Varying a minibinder against ATP synthase subunit delta

The target is ATP synthase subunit delta from Flavobacteriaceae, or possibly one domain of it. The site is a largely helical surface, where exposed valine, leucine and alanine side chains lie among polar and charged ones.

Target sequence: MSGTRAAIRYAKAILSVAEDNKTSAKIQQDMNQIANAIASNPALNEVLKSPVVKLSEKTTVLGKLFSKMNPEVTSLFNVLALNKRVDLLEQIALQFNRLYDELNNKEQATVTTAVPMTEALEEKVMAKLKTLSSKEVTLTKIVDETILGGFILRVGDQQYNASVSNQLNEIKNKFITN

The binder is a helical miniprotein of 68 residues, starting from this sequence: MTFEQRVLYAGIRYMKENLRLNNESPKDEKAQVMYAARAYRTHWFLNQFVKDNGVDPQVFHDIMFEGE

A model of the two together, with the target as the first chain:
């Protein structure tokens, strides 16, 4: 949790520059590679977080490891090192990608059903999606028998729960909480 | 000192001042983003300047981390 707000601030600053340069799509691809490399390489993560590794050495390692990155990303390595926040690099990459998706008017949505969706149910889900977002939506389908029937739709921070299990809980809770 | 080195020293000073201002504005999120963006744009510009003028990137790196 520590440093998440700082990572968001750096990601906003970098996205602003990338948008001005019209390079945000290219930088998003670089950020994906950086996040994946750090996640798959604990030794790299240890170096980036170490208080005893010199700041200039951290930037040298990053420059060699990510030598094919766009100039905006190379600049990020040095800016973070000068501000002693290279430890945030993975979080910055993840937040950049989240902010990039928001900026490009894309939303992530999941639909959970008790059985694989029928065409009729898919029509209902798509109609409901249009009421929840005017943005382009990427829909992930999940089957979870524990909801007993109906569907649960999550779009961004919103949830629409039309499952049988929720309807039963709502009836029970209404009686109890009144 | 070469002309290119004078440009690097001036730009790095500006970049570091914006990083200092970023650190001193902990409760003003808009200001923090602005100062970080200024530092980042300055570094990006200097990096292109180095490439365009045939400056050894190690010279740029060494000036940035003087006193570290």
């Amino acid at each position: 949790m520590s440093g998440t707000r700082a990572a968001i601030r750096y990601a906003k600053a970098i996205l602003s520059v990338a948008e001005d340069n019209k390079t945000s799509a290219k930088i998003q691809q670089d950020m994906n590679q950086i996040a994946n490399a750090i996640a798959s390489n604990p030794a790299l993560n240890e170096v980036l977080k170490s208080p005893v590794v010199k700041l200039s050495e951290k930037t040298t390692v990053l420059g060699k490891l990510f030598s094919k990155m766009n100039p905006e990303v190379t600049s990020l390595f040095n800016v973070l090192a000068l501000n002693k926040r290279v430890d945030l690099l993975e979080q910055i990459a993840l937040q950049f990608n989240r902010l990039y998706d928001e900026l490009n008017n894309k939303e992530q949505a999941t639909v959970t059903t008790a059985v694989p969706m029928t065409e009729a149910l898919e029509e209902k889900v798509m109609a409901k999606l249009k009421t929840l977002s005017s943005k382009e939506v990427t829909l992930t389908k999940i089957v979870d028998e524990t909801i007993l029937g109906g569907f649960i739709l999550r779009v961004g921070d919103q949830q629409y729960n039309a499952s049988v299990s929720n309807q039963l809980n709502e009836i029970k809770n209404k009686f109890i909480t009144n | 000192m070469t002309f290119e080195q004078r440009v690097l020293y001036a730009g790095i000073r500006y970049m570091k001042e914006n990083l200092r201002l970023n650190n001193e504005s902990p409760k003003d999120e808009k200001a923090q983003v602005m100062y970080a963006a200024r530092a980042y744009r300055t570094h990006w510009f200097l990096n292109q300047f180095v490439k365009d003028n045939g400056v050894d990137p190690q010279v740029f790196h060494d000036i940035m981390f003087e006193g570290e």

In the starting design, binder helix 1 meets target L82 and N83. Helix 2 lies across the target's stretches from R5 to D20 and from P71 to V79, and helix 3 reaches a patch that includes target L55, S56, T59 and A81. The structures and effects described here all come from prediction, and no binding has been measured. Each step makes one edit to the binder and compares the result with the parent, the best design up to that point.

1. F65I, in helix 3, makes predicted binding much weaker. The parent's phenylalanine rests against target L55, S56, T59, A81 and L82, bridging separate stretches of the target chain. With isoleucine, the binder cannot be placed reliably, so there are no new contacts to inspect. A smaller, branched side chain may be unable to span this patch. F65 stays.

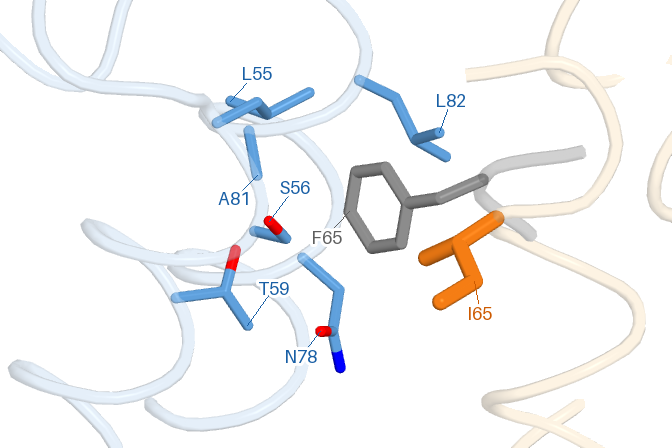
F65I beside target L55, S56, T59, A81 and L82, with the old side chain gray, the new one orange and target residues blue. Only one of the repeated predictions is pictured each time, with dashes for its possible hydrogen bonds; the text counts only contacts that most of the models share.

2. With N47M, in helix 2, predicted affinity rises. Asparagine only grazes target P71, whereas methionine settles against both P71 and T74. The longer, nonpolar chain probably suits the proline ring and the threonine methyl group, enough to outweigh binder H43 losing touch with target V79. M47 is carried forward.

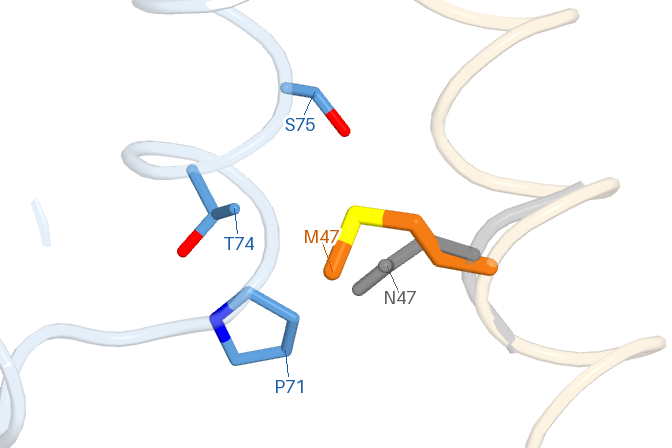
N47M with target P71, T74 and S75.

3. M15Q, in helix 1, brings a sharp fall in predicted affinity. Methionine leans on target L82, while the similarly sized but polar glutamine only brushes V79 and L82. Binder helix 2 also loses contacts: E29 with target R9, V33 with target A13, and the hydrogen bond from H43 to target S75. This suggests that a nonpolar residue here helps seat the wider interface. The parent keeps M15.

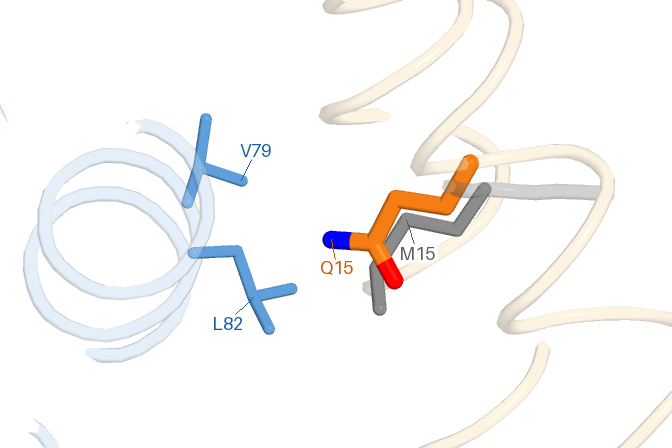
M15Q next to target V79 and L82.

4. N23E, also in helix 1, gives stronger predicted binding. Glutamate keeps the hydrogen bond to target N83, and its longer chain now lies against that residue too. Far from the edit, binder E68 gains contact with target K54 and hydrogen bonds to target S56, so the benefit may be partly indirect. E23 joins the parent.

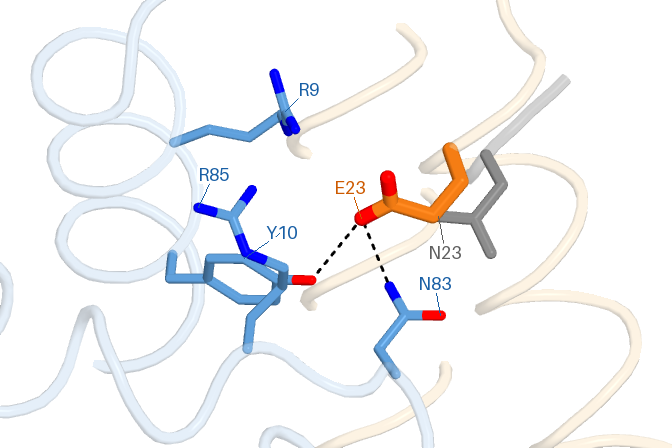
N23E among target R9, Y10, N83 and R85.

5. Predicted affinity falls steeply with F65T. The ring's contacts, from target L55 across to L82, give way to a complex too uncertain to interpret. Threonine is small and partly polar, and presumably cannot supply the broad surface that phenylalanine does. The edit is dropped.

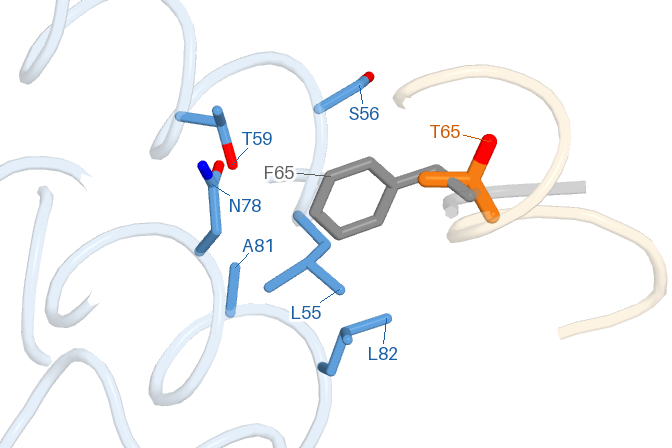
F65T with target L55, S56, T59, A81 and L82.

6. N22F, in helix 1, makes predicted binding much stronger. The parent's asparagine makes only glancing contact with target R9, Y10 and N83. Phenylalanine presses against target M1, R9 and Y10, and methionine, arginine and tyrosine are all good partners for an aromatic ring. The backbone of binder P26 also gains a hydrogen bond to target R9, and binder E29 forms a salt bridge with target K12, although binder M15 eases off target L82. F22 is kept.

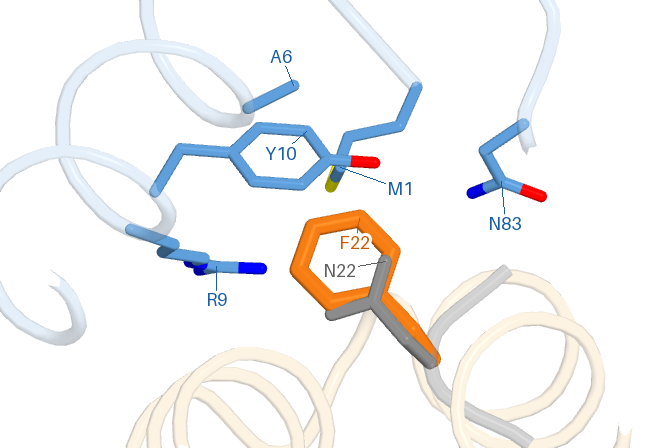
N22F among target M1, A6, R9, Y10 and N83.

7. P26D, in the loop after helix 1, leaves predicted affinity about the same. Like proline, aspartate touches target M1 and hydrogen-bonds to target R9 through its backbone. That bond needs no particular side chain, which may explain the tolerance, and the added charge forms no salt bridge. P26 remains.

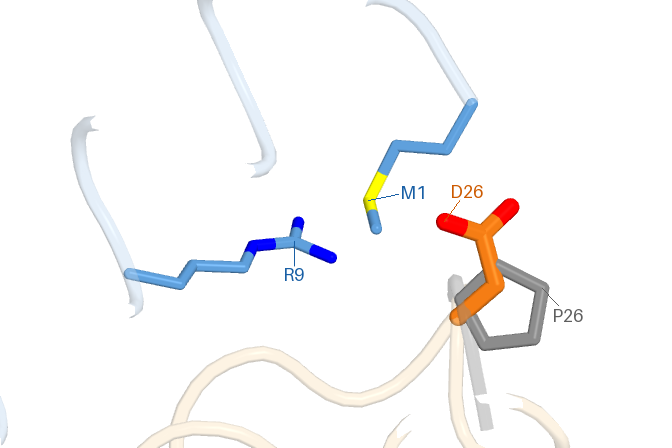
P26D beside target M1 and R9.

8. With A37L, in helix 2, predicted binding is weaker. Leucine sits on target A13 just as alanine does, so the extra bulk finds no new partner. Elsewhere, helix 1 picks up contacts with target A6 and L82, but binder E23 no longer lies against target N83, nor binder M64 against target L82. Leucine may be too large for this close approach between helices. The parent keeps A37.

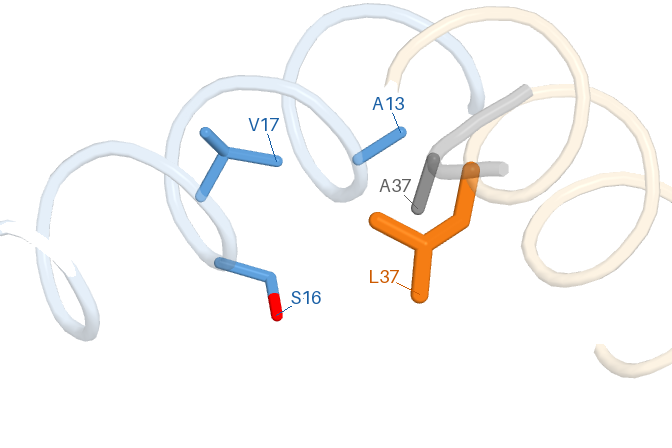
A37L facing target A13, S16 and V17.

9. A37V produces no real change in predicted affinity. Valine reaches target V17 as well as A13. Among the shifts nearby, binder Y40 moves its hydrogen bond from the backbone of target E72 to that of target Y10 and leaves target S75. There seems to be room for a little more than alanine, with no net reward for filling it. The edit is not carried forward.

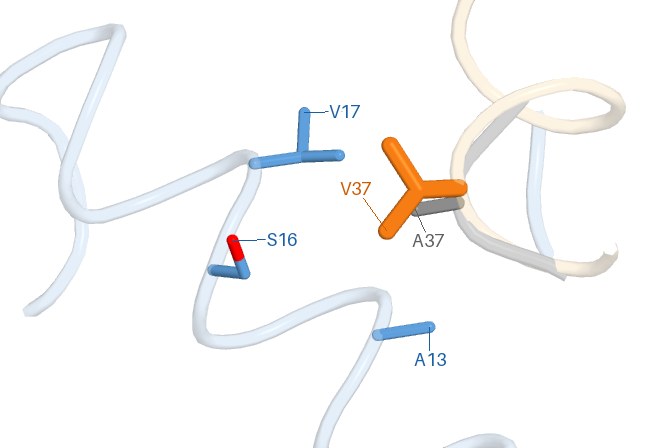
A37V facing target A13, S16 and V17.

10. Under F65D, predicted affinity falls. Aspartate finds no stable partner on the patch the ring covered, and neighbouring binder H61 loses its contact with target S56 and its hydrogen bond to target T59. A short, charged side chain is probably a poor match for this partly nonpolar surface. The contacts do not explain why the fall is milder than with isoleucine or threonine, though the parents differ. F65 is retained.

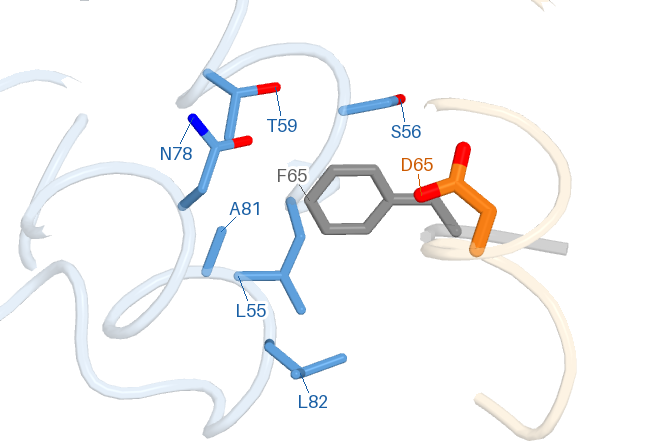
F65D with target L55, S56, T59, A81 and L82.

11. M15R leaves predicted binding far weaker. In this parent, methionine only skims target V79 and L82, yet the arginine variant has no dependable placement on the target. Such light contact hardly explains the size of the effect. Taken with glutamine, the result suggests that the position needs a nonpolar side chain, perhaps to support the binder's own packing. M15 stays.

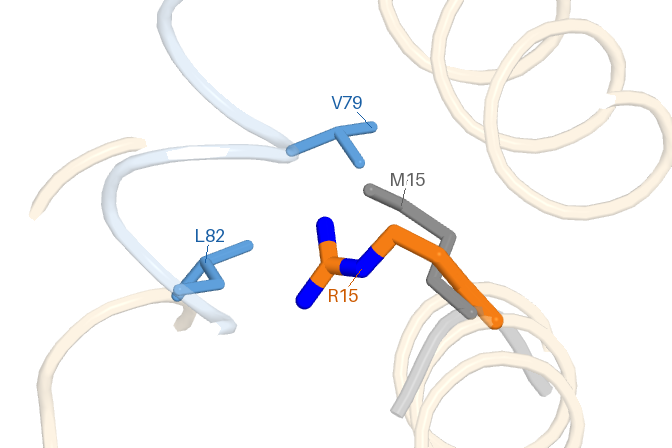
M15R next to target V79 and L82.

12. Predicted affinity holds roughly steady with A39M, in helix 2. Alanine scarcely reaches target V79, while methionine lies against V79 and N83. Other contacts appear too, but binder L19 comes away from target V79 and L82, and binder F22 from target R9. The gains and losses appear to cancel, and the parent is unchanged.

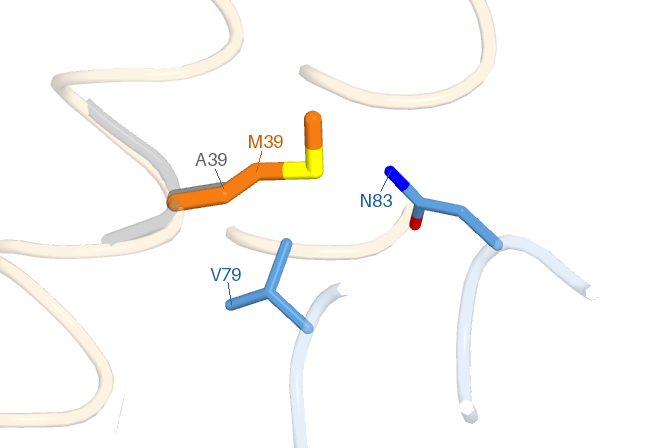
A39M beside target V79 and N83.

13. F65L causes a large fall in predicted affinity. Leucine holds on to target L55 and S56 but misses T59, A81 and L82. Binder E68 also loses its contact with target K54 and its hydrogen bond to the backbone of target L55. Being nonpolar is apparently not enough here, and the reach of the flat ring seems to matter. The parent keeps F65.

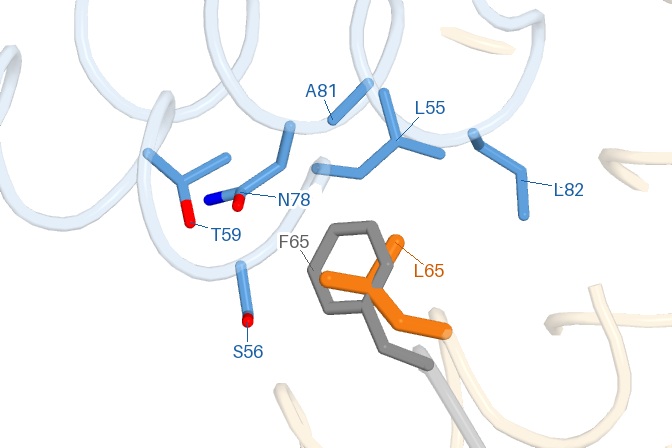
F65L with target L55, S56, T59, A81 and L82.

14. A39F gives weaker predicted binding. The ring makes firmer contact with target V79 than alanine does, but the arrangement around target R9 changes. Binder P26, E29 and V33 lose contacts with that arginine, while binder E23 and the backbone of binder F22 form new ones. A rigid ring may push the binder out of position where flexible methionine can be accommodated. A39 remains.

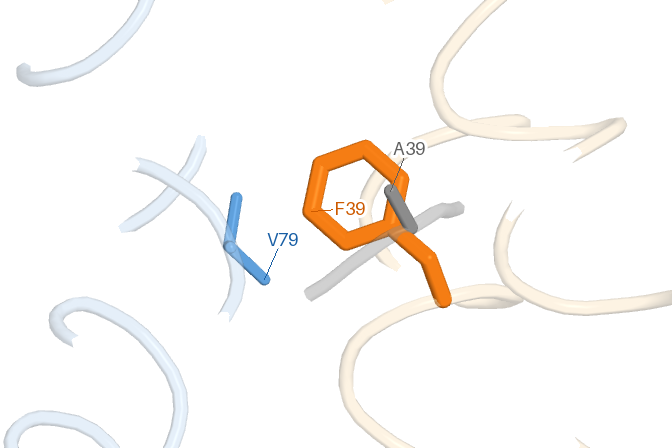
A39F beside target V79.

15. With W44M, in helix 2, predicted affinity rises. Both side chains rest on target P71 and E72, so the local contacts alone do not explain the gain. Nearby, binder Y40 trades target S75 and the E72 backbone for contact with target A13 and a hydrogen bond to the Y10 backbone. The slimmer methionine may let the helix settle more comfortably, though a similar shift accompanies A37V without benefit. M44 is carried forward.

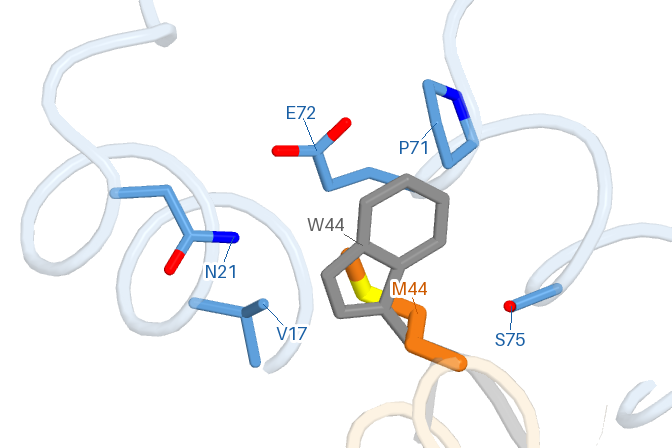
W44M among target V17, N21, P71, E72 and S75.

16. Y40I, in helix 2, leaves predicted binding essentially unchanged. Tyrosine nestles among target A13, I14, V17, L76 and V79 and hydrogen-bonds to the backbone of target Y10. Isoleucine gives up that bond and L76 but keeps the other nonpolar contacts, and the backbone of binder M44 gains a hydrogen bond to target S75. The tyrosine hydroxyl looks dispensable, but with nothing gained overall, Y40 stays.

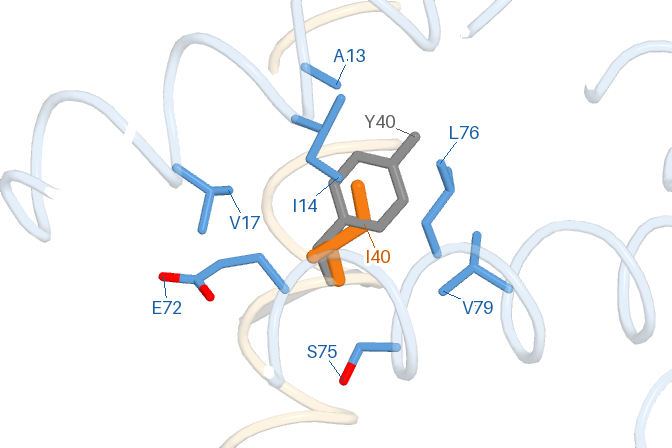
Y40I among target A13, I14, V17, L76 and V79.

17. For Y40L, predicted affinity is about level with the parent's. Leucine covers the same nonpolar target residues as tyrosine and adds target S75, without the hydrogen bond to target Y10. As with isoleucine, filling this greasy patch seems to count for more than having a ring. The parent is kept.

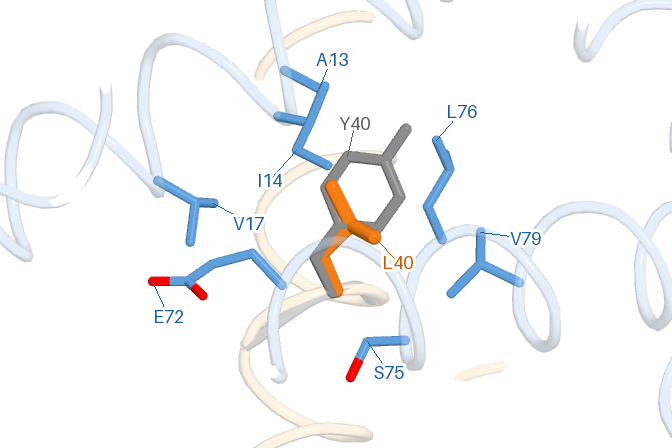
Y40L among target A13, I14, V17, S75, L76 and V79.

The best design of the series combines N22F, N23E, W44M and N47M. Its predicted binding is much stronger than the starting design's, and its interface is modelled with confidence.

Final sequence: MTFEQRVLYAGIRYMKENLRLFEESPKDEKAQVMYAARAYRTHMFLMQFVKDNGVDPQVFHDIMFEGE

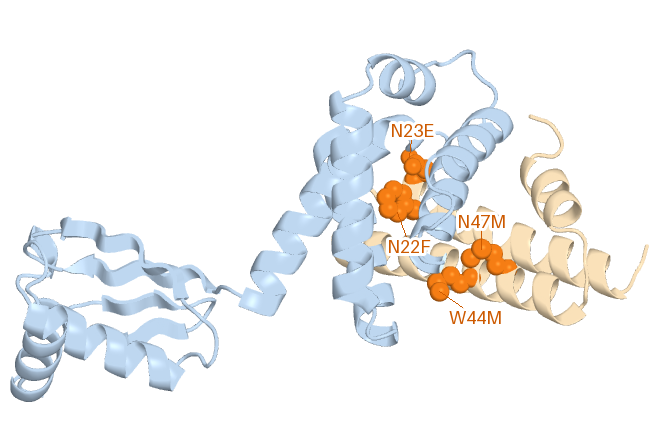
The whole final complex, with the target pale blue, the binder pale orange and the side chains that differ from the start as orange spheres.

Against this target, the predictions favor a binder with a phenylalanine on each flanking helix. Binder F65 bridges target L55, S56 and T59 to A81 and L82, and isoleucine, leucine, threonine and aspartate all lower predicted affinity there. Binder F22 covers target M1, R9 and Y10, and beside it, glutamate is preferred to asparagine at position 23, against target N83. Binder position 15 favors methionine over polar glutamine or charged arginine, even where its direct contact is light.

Along binder helix 2, the predictions favor flexible, nonpolar methionines at 44 and 47, around target P71. Position 40 suits a sizeable hydrophobic side chain facing target A13, I14, V17 and V79, with tyrosine, leucine and isoleucine serving about equally. Positions 37 and 39 can stay as alanine: valine at 37 and methionine at 39 are tolerated, but leucine at 37 and phenylalanine at 39 weaken predicted binding and are best avoided. Polar contacts complete the modelled interface, including salt bridges from binder E29 to target K12 and from binder R41 to target D20, although no edit tests those two positions directly.